# Reshaping a minibinder for an archaeal GINS protein

The target is a DNA replication complex GINS family protein from a Nitrososphaerales archaeon.

Target sequence: MSKLDKELSIVGFLKDYEAGFLLMPVKVIIKQDLPRIDVGSVNLPEVHEGDVIEVPRWVADIMVKMGFAEIQEESIDLDLFKALSREKMQDPSQISTLKGDFYPRMKIQIKSMKSMMERDESLKEAYEKFSSSAYDLIALRMSKLLYLAGSSSLSPDLERKIAPEEKVLFEIIRSTIEDWRKAILEVE

Starting binder, 63 residues: SPLKELLKAAEEFSDGGFKSIAPKMSKKLRKKFKKQIKSFLKDLKEEVEEEEEEEEEEEEEEE

This is the structural model for those sequences.
């Protein structure tokens, strides 16, 4: 399979990663006492109301629906504000750290706000503000990633700062640039 | 009981919610997800069975 065929599957990777979000651990605060659940290599200890444990997000979603738990994570609104502020303050040659689960969480919020806005027009301004901030962050980080892909390889330091979705994009761009350079400089 | 309710809800996810998103997944991710669901359901069923056995033993001892 050629490199071009692999690069044409970026949308497939992004969809797969979005689906994989449900396997990621998330903290929940317990709202109702539960007995110990002994799950293979994973132990769910006996928990009491007020305890905080980590479970896969798909389990957390079920527990929240039943009223047994409440998801404990920072507001994506606050995370977006902080991320955009940091990115604007950074040197143009440097990219700030973004949480690995940021883009799935952002997409969920955009979908949720769009749905709520369709039922309550007074929420339109909030939806547009969040969406605009999301676009600004993506645009700014994209500009930095394009610069870095043209000038350097994916270092361990850079890899720690970027989201998985951005890593795939970076590698495709860098590979394409390298192939272009080799073709242009091929003397024989 | 809370365990029985959790088991029922997890089975409903396995039969409905998971099946709706599985076609969008790679083979590798789908297999990993199925394994986690299967393991969780199995262990939860065992815990529910233990809970029921303990209740039966307590009733017998009261006689």
């Amino acid at each position: 399979m050629s490199k071009l065929d692999k690069e044409l599957s970026i949308v497939g990777f992004l969809k797969d990663y979005e689906a994989g979000f449900l396997l990621m651990p998330v903290k929940v605060i317990i709202k109702q006492d539960l007995p110990r659940i002994d799950v293979g290599s994973v132990n769910l200890p006996e928990v009491h109301e007020g305890d905080v444990i980590e479970v896969p997000r798909w389990v957390a979603d079920i527990m929240v629906k039943m009223g047994f738990a409440e998801i404990q994570e920072e507001s994506i609104d606050l995370d977006l504000f902080k991320a955009l502020s940091r990115e604007k303050m950074q040197d143009p040659s440097q990219i700030s750290t973004l949480k690995g689960d940021f883009y799935p969480r952002m997409k969920i919020q955009i979908k949720s706000m769009k749905s709520m806005m369709e039922r309550d027009e007074s929420l339109k301004e909030a939806y547009e503000k969040f969406s605009s901030s999301a676009y600004d962050l993506i645009a700014l980080r994209m500009s930095k990633l394009l610069y870095l892909a043209g000038s350097s390889s994916l270092s361990p330091d850079l890899e720690r700062k970027i989201a998985p979705e951005e890593k795939v994009l970076f590698e495709i761009i860098r590979s394409t640039i390298e192939d272009w350079r080799k073709a242009i400089l091929e003397v024989e | 009981s809370p365990l029985k309710e959790l088991l029922k809800a997890a089975e409903e996810f396995s039969d409905g919610g998971f099946k709706s998103i599985a076609p969008k997944m790679s083979k590798k991710l789908r297999k990993k997800f199925k394994k986690q669901i299967k393991s969780f359901l199995k262990d939860l069923k065992e815990e529910v069975e233990e809970e029921e056995e303990e209740e039966e033993e307590e009733e017998e001892e009261e006689e």

All structures and binding outcomes here are computed, and none has been checked by experiment.

## 1. F40W

The starting binder is our first template. Its F40, in the second helix, rests against target V39, W58 and V59. Is F40W worth synthesizing for tighter binding?

No, it is predicted to bind far worse, and no reliable pose emerges. The larger ring may be hard to accommodate with the rest of the binder as it stands.

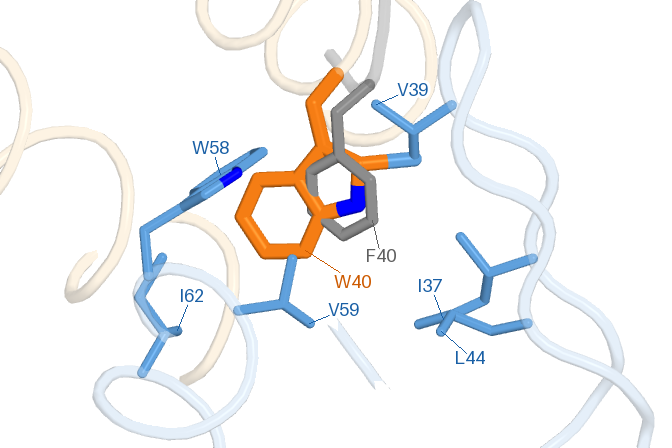
F40W near target V39, W58 and V59, with the old side chain gray, the new one orange and target residues blue. Throughout, dashed lines are the polar contacts of just the one model drawn; some don't hold up in repeat predictions, and the text doesn't count them.

## 2. P2Q, Q36L, E47Y

Binder P2 touches target F68, Q36 touches P56 and hydrogen-bonds to W58, and E47 grazes R36, I37 and D38. True or false: these mutations favor binding?

False; binding is predicted to worsen. The binder docks differently, with Q2 hydrogen-bonding to target D16, L36 against K65 and M66, and Y47 against K15. Leucine's side chain cannot hydrogen-bond to W58, which may contribute.

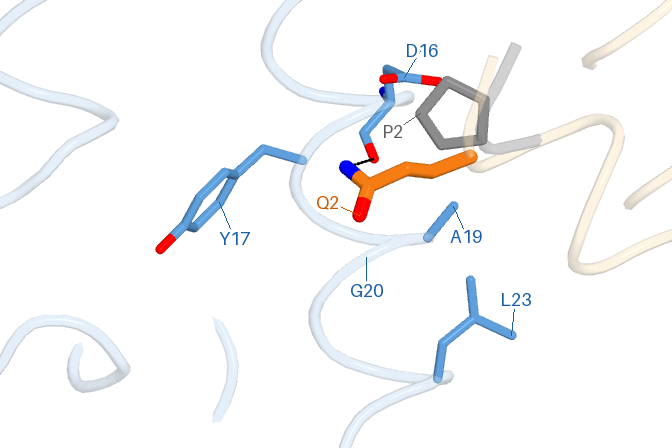
P2Q near target D16, A19, G20 and L23, with the old binder overlaid on the new pose.

## 3. Q36N

Now only binder Q36, the neighbor of target P56 and W58, changes. Is the Q36N mutant a weaker or stronger partner?

Stronger, the prediction says, and it becomes the template. N36 keeps the hydrogen bond to target W58 and packs against L23 instead of P56. The shorter amide seems to fit this spot better.

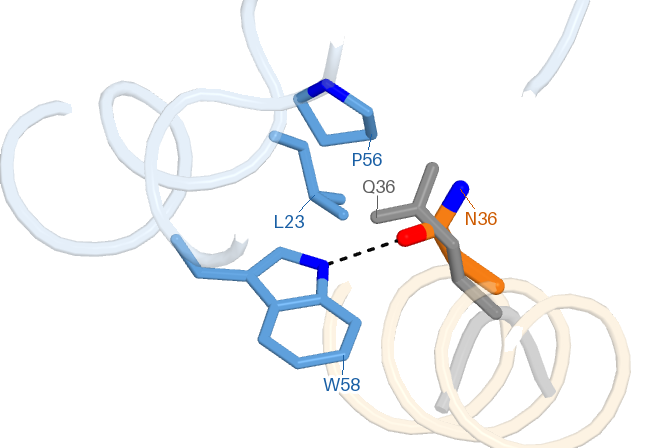
Q36N beside target L23, P56 and W58.

## 4. S39D, F40W, D43A

Binder S39 has no lasting contact, F40 leans on target W58 and V59, and D43 sits near the like charge of target D38. Should we worry about these three mutations?

No, they are predicted to enhance binding, and all join the template. W40 spreads across target V42, L44, V55, P56, W58 and V59. Binder D39 hydrogen-bonds to target S41, A43 meets V39 and V42, and A10 reaches W58.

Removing the acid at 43 plausibly relieves repulsion, while tryptophan covers more hydrophobic surface. Since F40W alone fares badly in the starting binder, its value apparently depends on the changes at 36, 39 or 43.

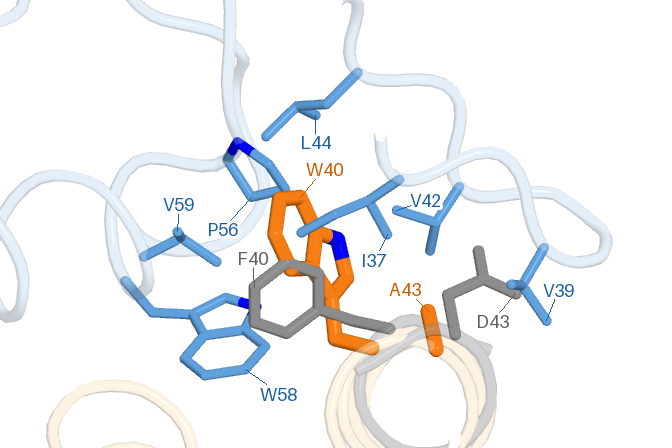
F40W and D43A among target V39, V42, L44, P56, W58 and V59.

## 5. L3K, A9G, L29M

Binder L3 contacts target P35, A9 brushes I62 and M66, and L29 lies over D16, A19 and G20. Is this trio favorable or unfavorable?

Strongly unfavorable in the model, which finds no trustworthy pose. Lysine puts charge at a nonpolar contact and glycine tends to loosen helices, but the causes cannot be separated.

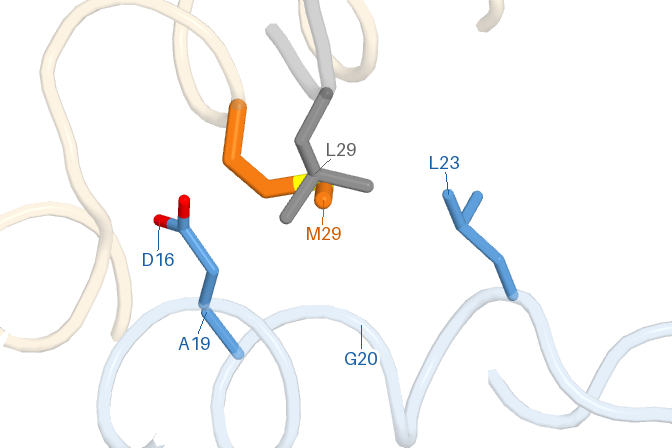
L29M near target D16, A19, G20 and L23.

## 6. E5A, A9L, F33N

Binder E5 rests on target F68, A9 skims I62 and M66, and F33 nestles among L22, L23 and W58. Does this mutant gain or lose affinity?

It loses a great deal of predicted affinity and has no dependable pose. Replacing a ring in a hydrophobic cluster with a small polar amide makes F33N a likely suspect, though it is not tested alone.

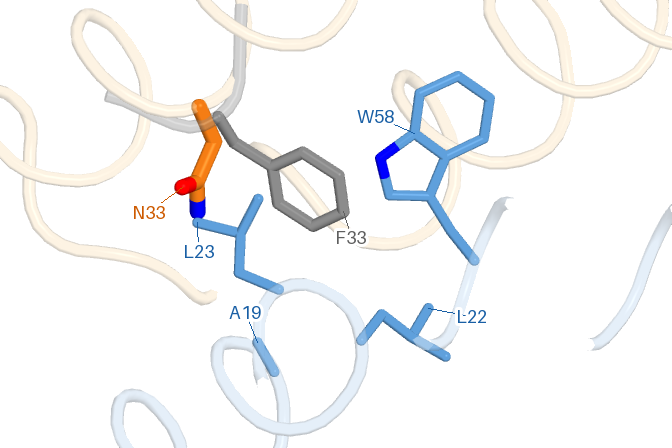
F33N overlaid on the template's pose, near target A19, L22, L23 and W58.

## 7. E5D, A9Y, W40Y

Binder E5 and A9 border target F68, I62 and M66, while W40 covers the patch around L44, V55 and W58. Is this mutant worth making?

No, binding is expected to be much worse, with the pose uncertain. Tyrosine could crowd position 9, or cover less of the patch from position 40.

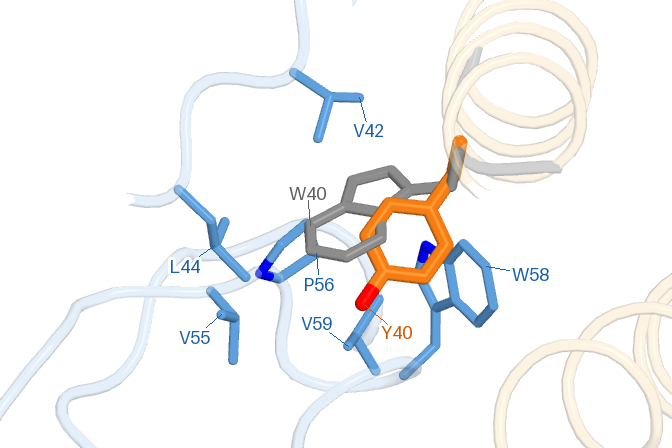
W40Y overlaid on the template's pose, near target V42, L44, V55, P56, W58 and V59.

## 8. P2M, A9E, F13Y

In the first helix, binder P2 touches target Q32 and F68, A9 grazes I62 and M66, and F13 packs against W58 and I62. True or false: these mutations help?

False; predicted binding declines. M2 and Y13 keep the old partners, and E9 packs against target I62 and M66 and forms a salt bridge with K65. Binder A10 loses target W58, but the contacts do not clearly explain the decline. A new salt bridge is no guarantee of improvement.

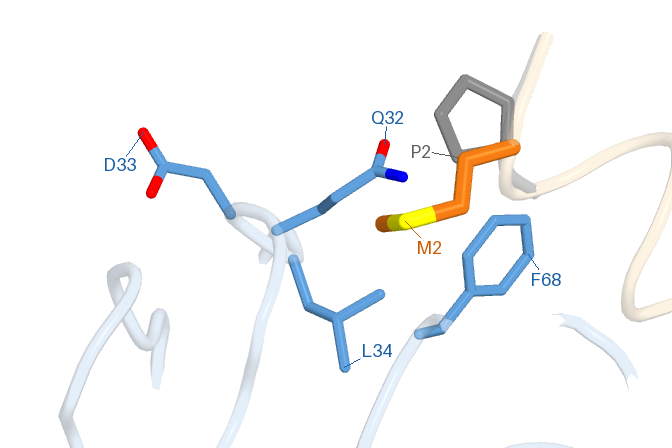
P2M beside target Q32, D33, L34 and F68.

## 9. E5Q, A9S, I37V

Binder E5 meets target F68, A9 lightly touches I62 and M66, and I37 leans on W58. Do these conservative mutations make a weaker or stronger partner?

Far weaker, by prediction, with no convincing pose. Serine and valine are both poorer helix formers than the residues they replace, and valine offers target W58 less surface, so small costs may add up.

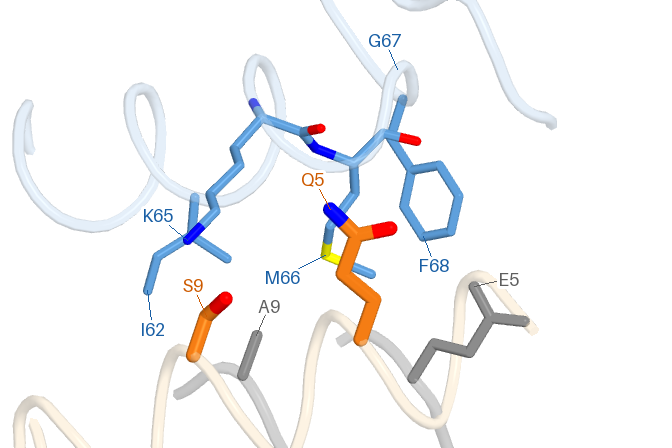
A9S and E5Q overlaid on the template's pose, near target I62, K65, M66 and F68.

## 10. F13Y, L29M, K35R

Binder F13 sits against target W58 and I62, L29 covers D16, A19 and G20, and K35 makes no regular contact. Might these mutations wreck binding?

No, they should improve it, according to the model, and all three enter the template. Y13 and M29 keep the same partners, and R35 still has no lasting contact. Binder A9 now packs against target M66 and F33 against A19, while A10 leaves W58.

The interface may settle more snugly, but no single mutation can take the credit. F13Y and L29M also appear in mutants 8 and 5, so neither necessarily causes those setbacks.

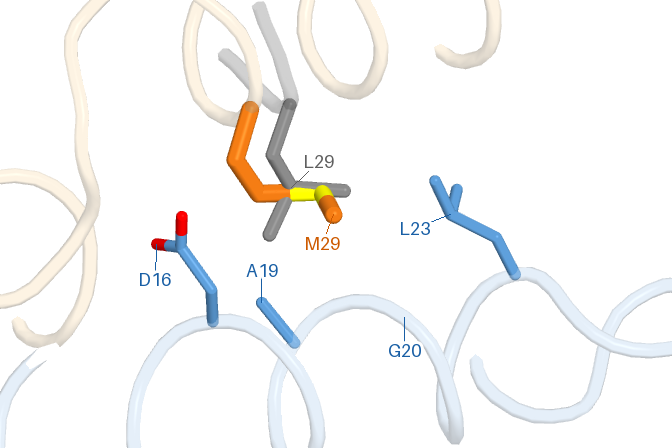
L29M over target D16, A19, G20 and L23.

## 11. I21M

Binder I21, in the first helix, only just reaches target L22. Is methionine favorable or unfavorable here?

Neither; the prediction is about neutral, so the template keeps I21. M21 does pack against target L22, but this contact seems to add little.

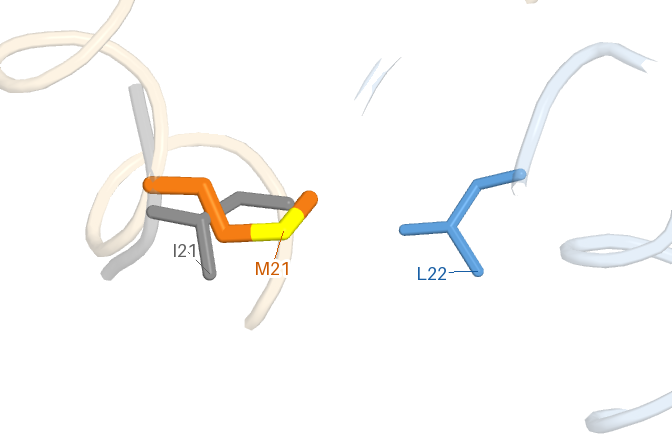
I21M beside target L22.

## 12. S26Y, N36L, W40Y

Binder S26, in the connecting loop, hydrogen-bonds to target D16 through both backbone and side chain. N36 touches L23 and bonds to W58, and W40 fills the patch around V55. Does this mutant gain or lose affinity?

Predicted affinity falls sharply, and no pose is credible. Disturbing two polar anchors and the largest hydrophobic contact together is probably too much.

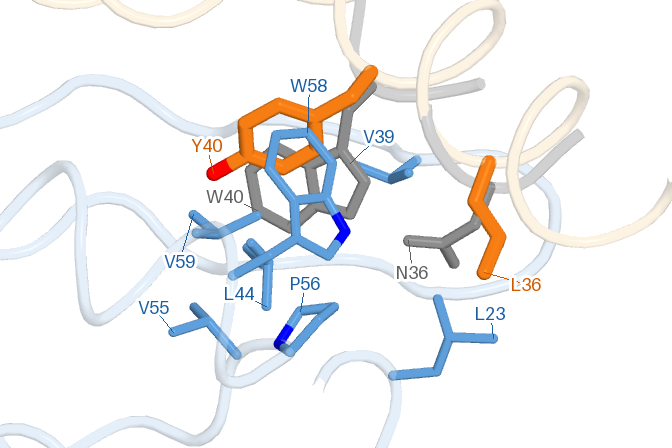
W40Y and N36L overlaid on the template's pose, near target L23, V39, L44, V55, P56, W58 and V59.

## 13. W40M

Binder W40 spans target V39, L44, V55, P56, W58 and V59. Is the W40M mutant worth synthesizing?

No, it is predicted to bind much worse. M40 keeps target L44, W58 and V59 and adds V42, but loses V39, V55 and P56. Gains elsewhere, including a hydrogen bond from binder D39 to target S41, do not compensate. A slender, flexible chain apparently cannot replace the broad ring.

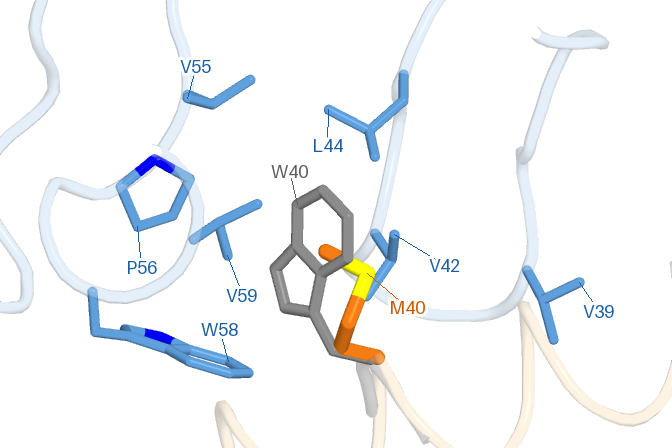
W40M among target V39, V42, L44, V55, P56, W58 and V59.

## 14. E5D, K32E, D39P

Binder E5 skims target M66 and F68, K32 lies against L23, and D39 brushes V39. True or false: this combination favors binding?

False; the model strongly disfavors it. D5 packs against target F68, but E32 hardly reaches L23 and P39 only grazes S41 and V42. Binder F33 loses target W58, and K24 escapes its like-charge pairing with target K15. Proline may distort the second helix, while glutamate may be a poorer partner for target L23.

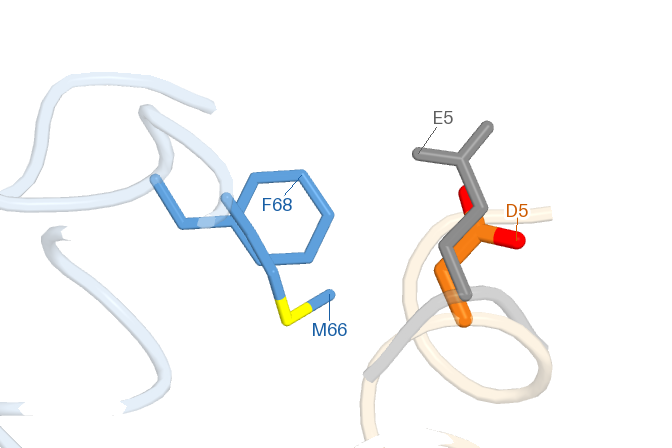
E5D near target M66 and F68.

## 15. Y13V

Binder Y13 packs against target W58 and I62. Does Y13V make a weaker or stronger partner?

A much weaker one, in the prediction, with no settled pose. Phenylalanine and tyrosine both reach these residues, whereas valine is probably too short and suits a helix less well.

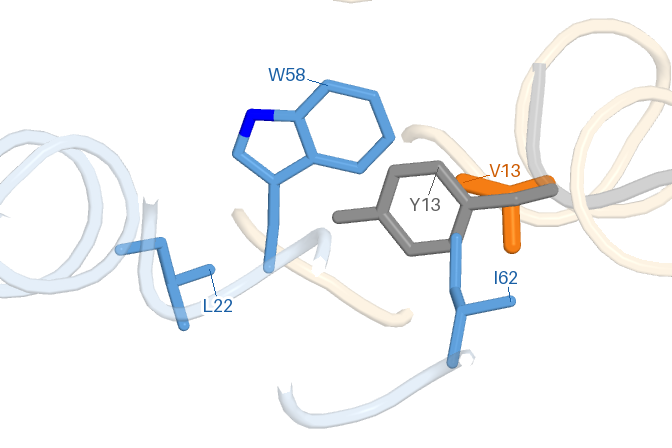
Y13V overlaid on the template's pose, near target L22, W58 and I62.

## What does this target want?

The best design is mutant 10, carrying F13Y, L29M, K35R, Q36N, S39D, F40W and D43A. Its interface is modelled with confidence, and it is predicted to bind far better than the starting binder.

Final sequence: SPLKELLKAAEEYSDGGFKSIAPKMSKKMRKKFKRNIKDWLKALKEEVEEEEEEEEEEEEEEE

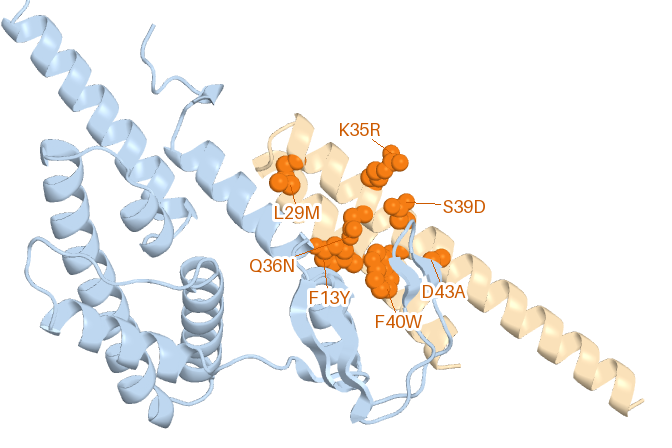
The final complex, with the target pale blue, the binder pale orange and side chains that differ from the start as orange spheres.

The predictions favor surrounding target W58 with aromatic rings at binder positions 13 and 33, isoleucine at 37 and a hydrogen-bonding asparagine at 36. They favor tryptophan at 40 for the adjoining hydrophobic patch, in the company of N36, D39 and a small, uncharged A43.

Toward the edges, the best design keeps binder S26 bonded to target D16, M29 over A19 and G20, K32 against L23, and nonpolar first-helix residues against P35, M66 and F68.

The clearest changes to avoid are valine at binder position 13 and methionine at 40. Replacing A9, putting leucine at 36 or tyrosine at 40, and introducing proline into the second helix also accompany poorer predictions, though only ever alongside other mutations.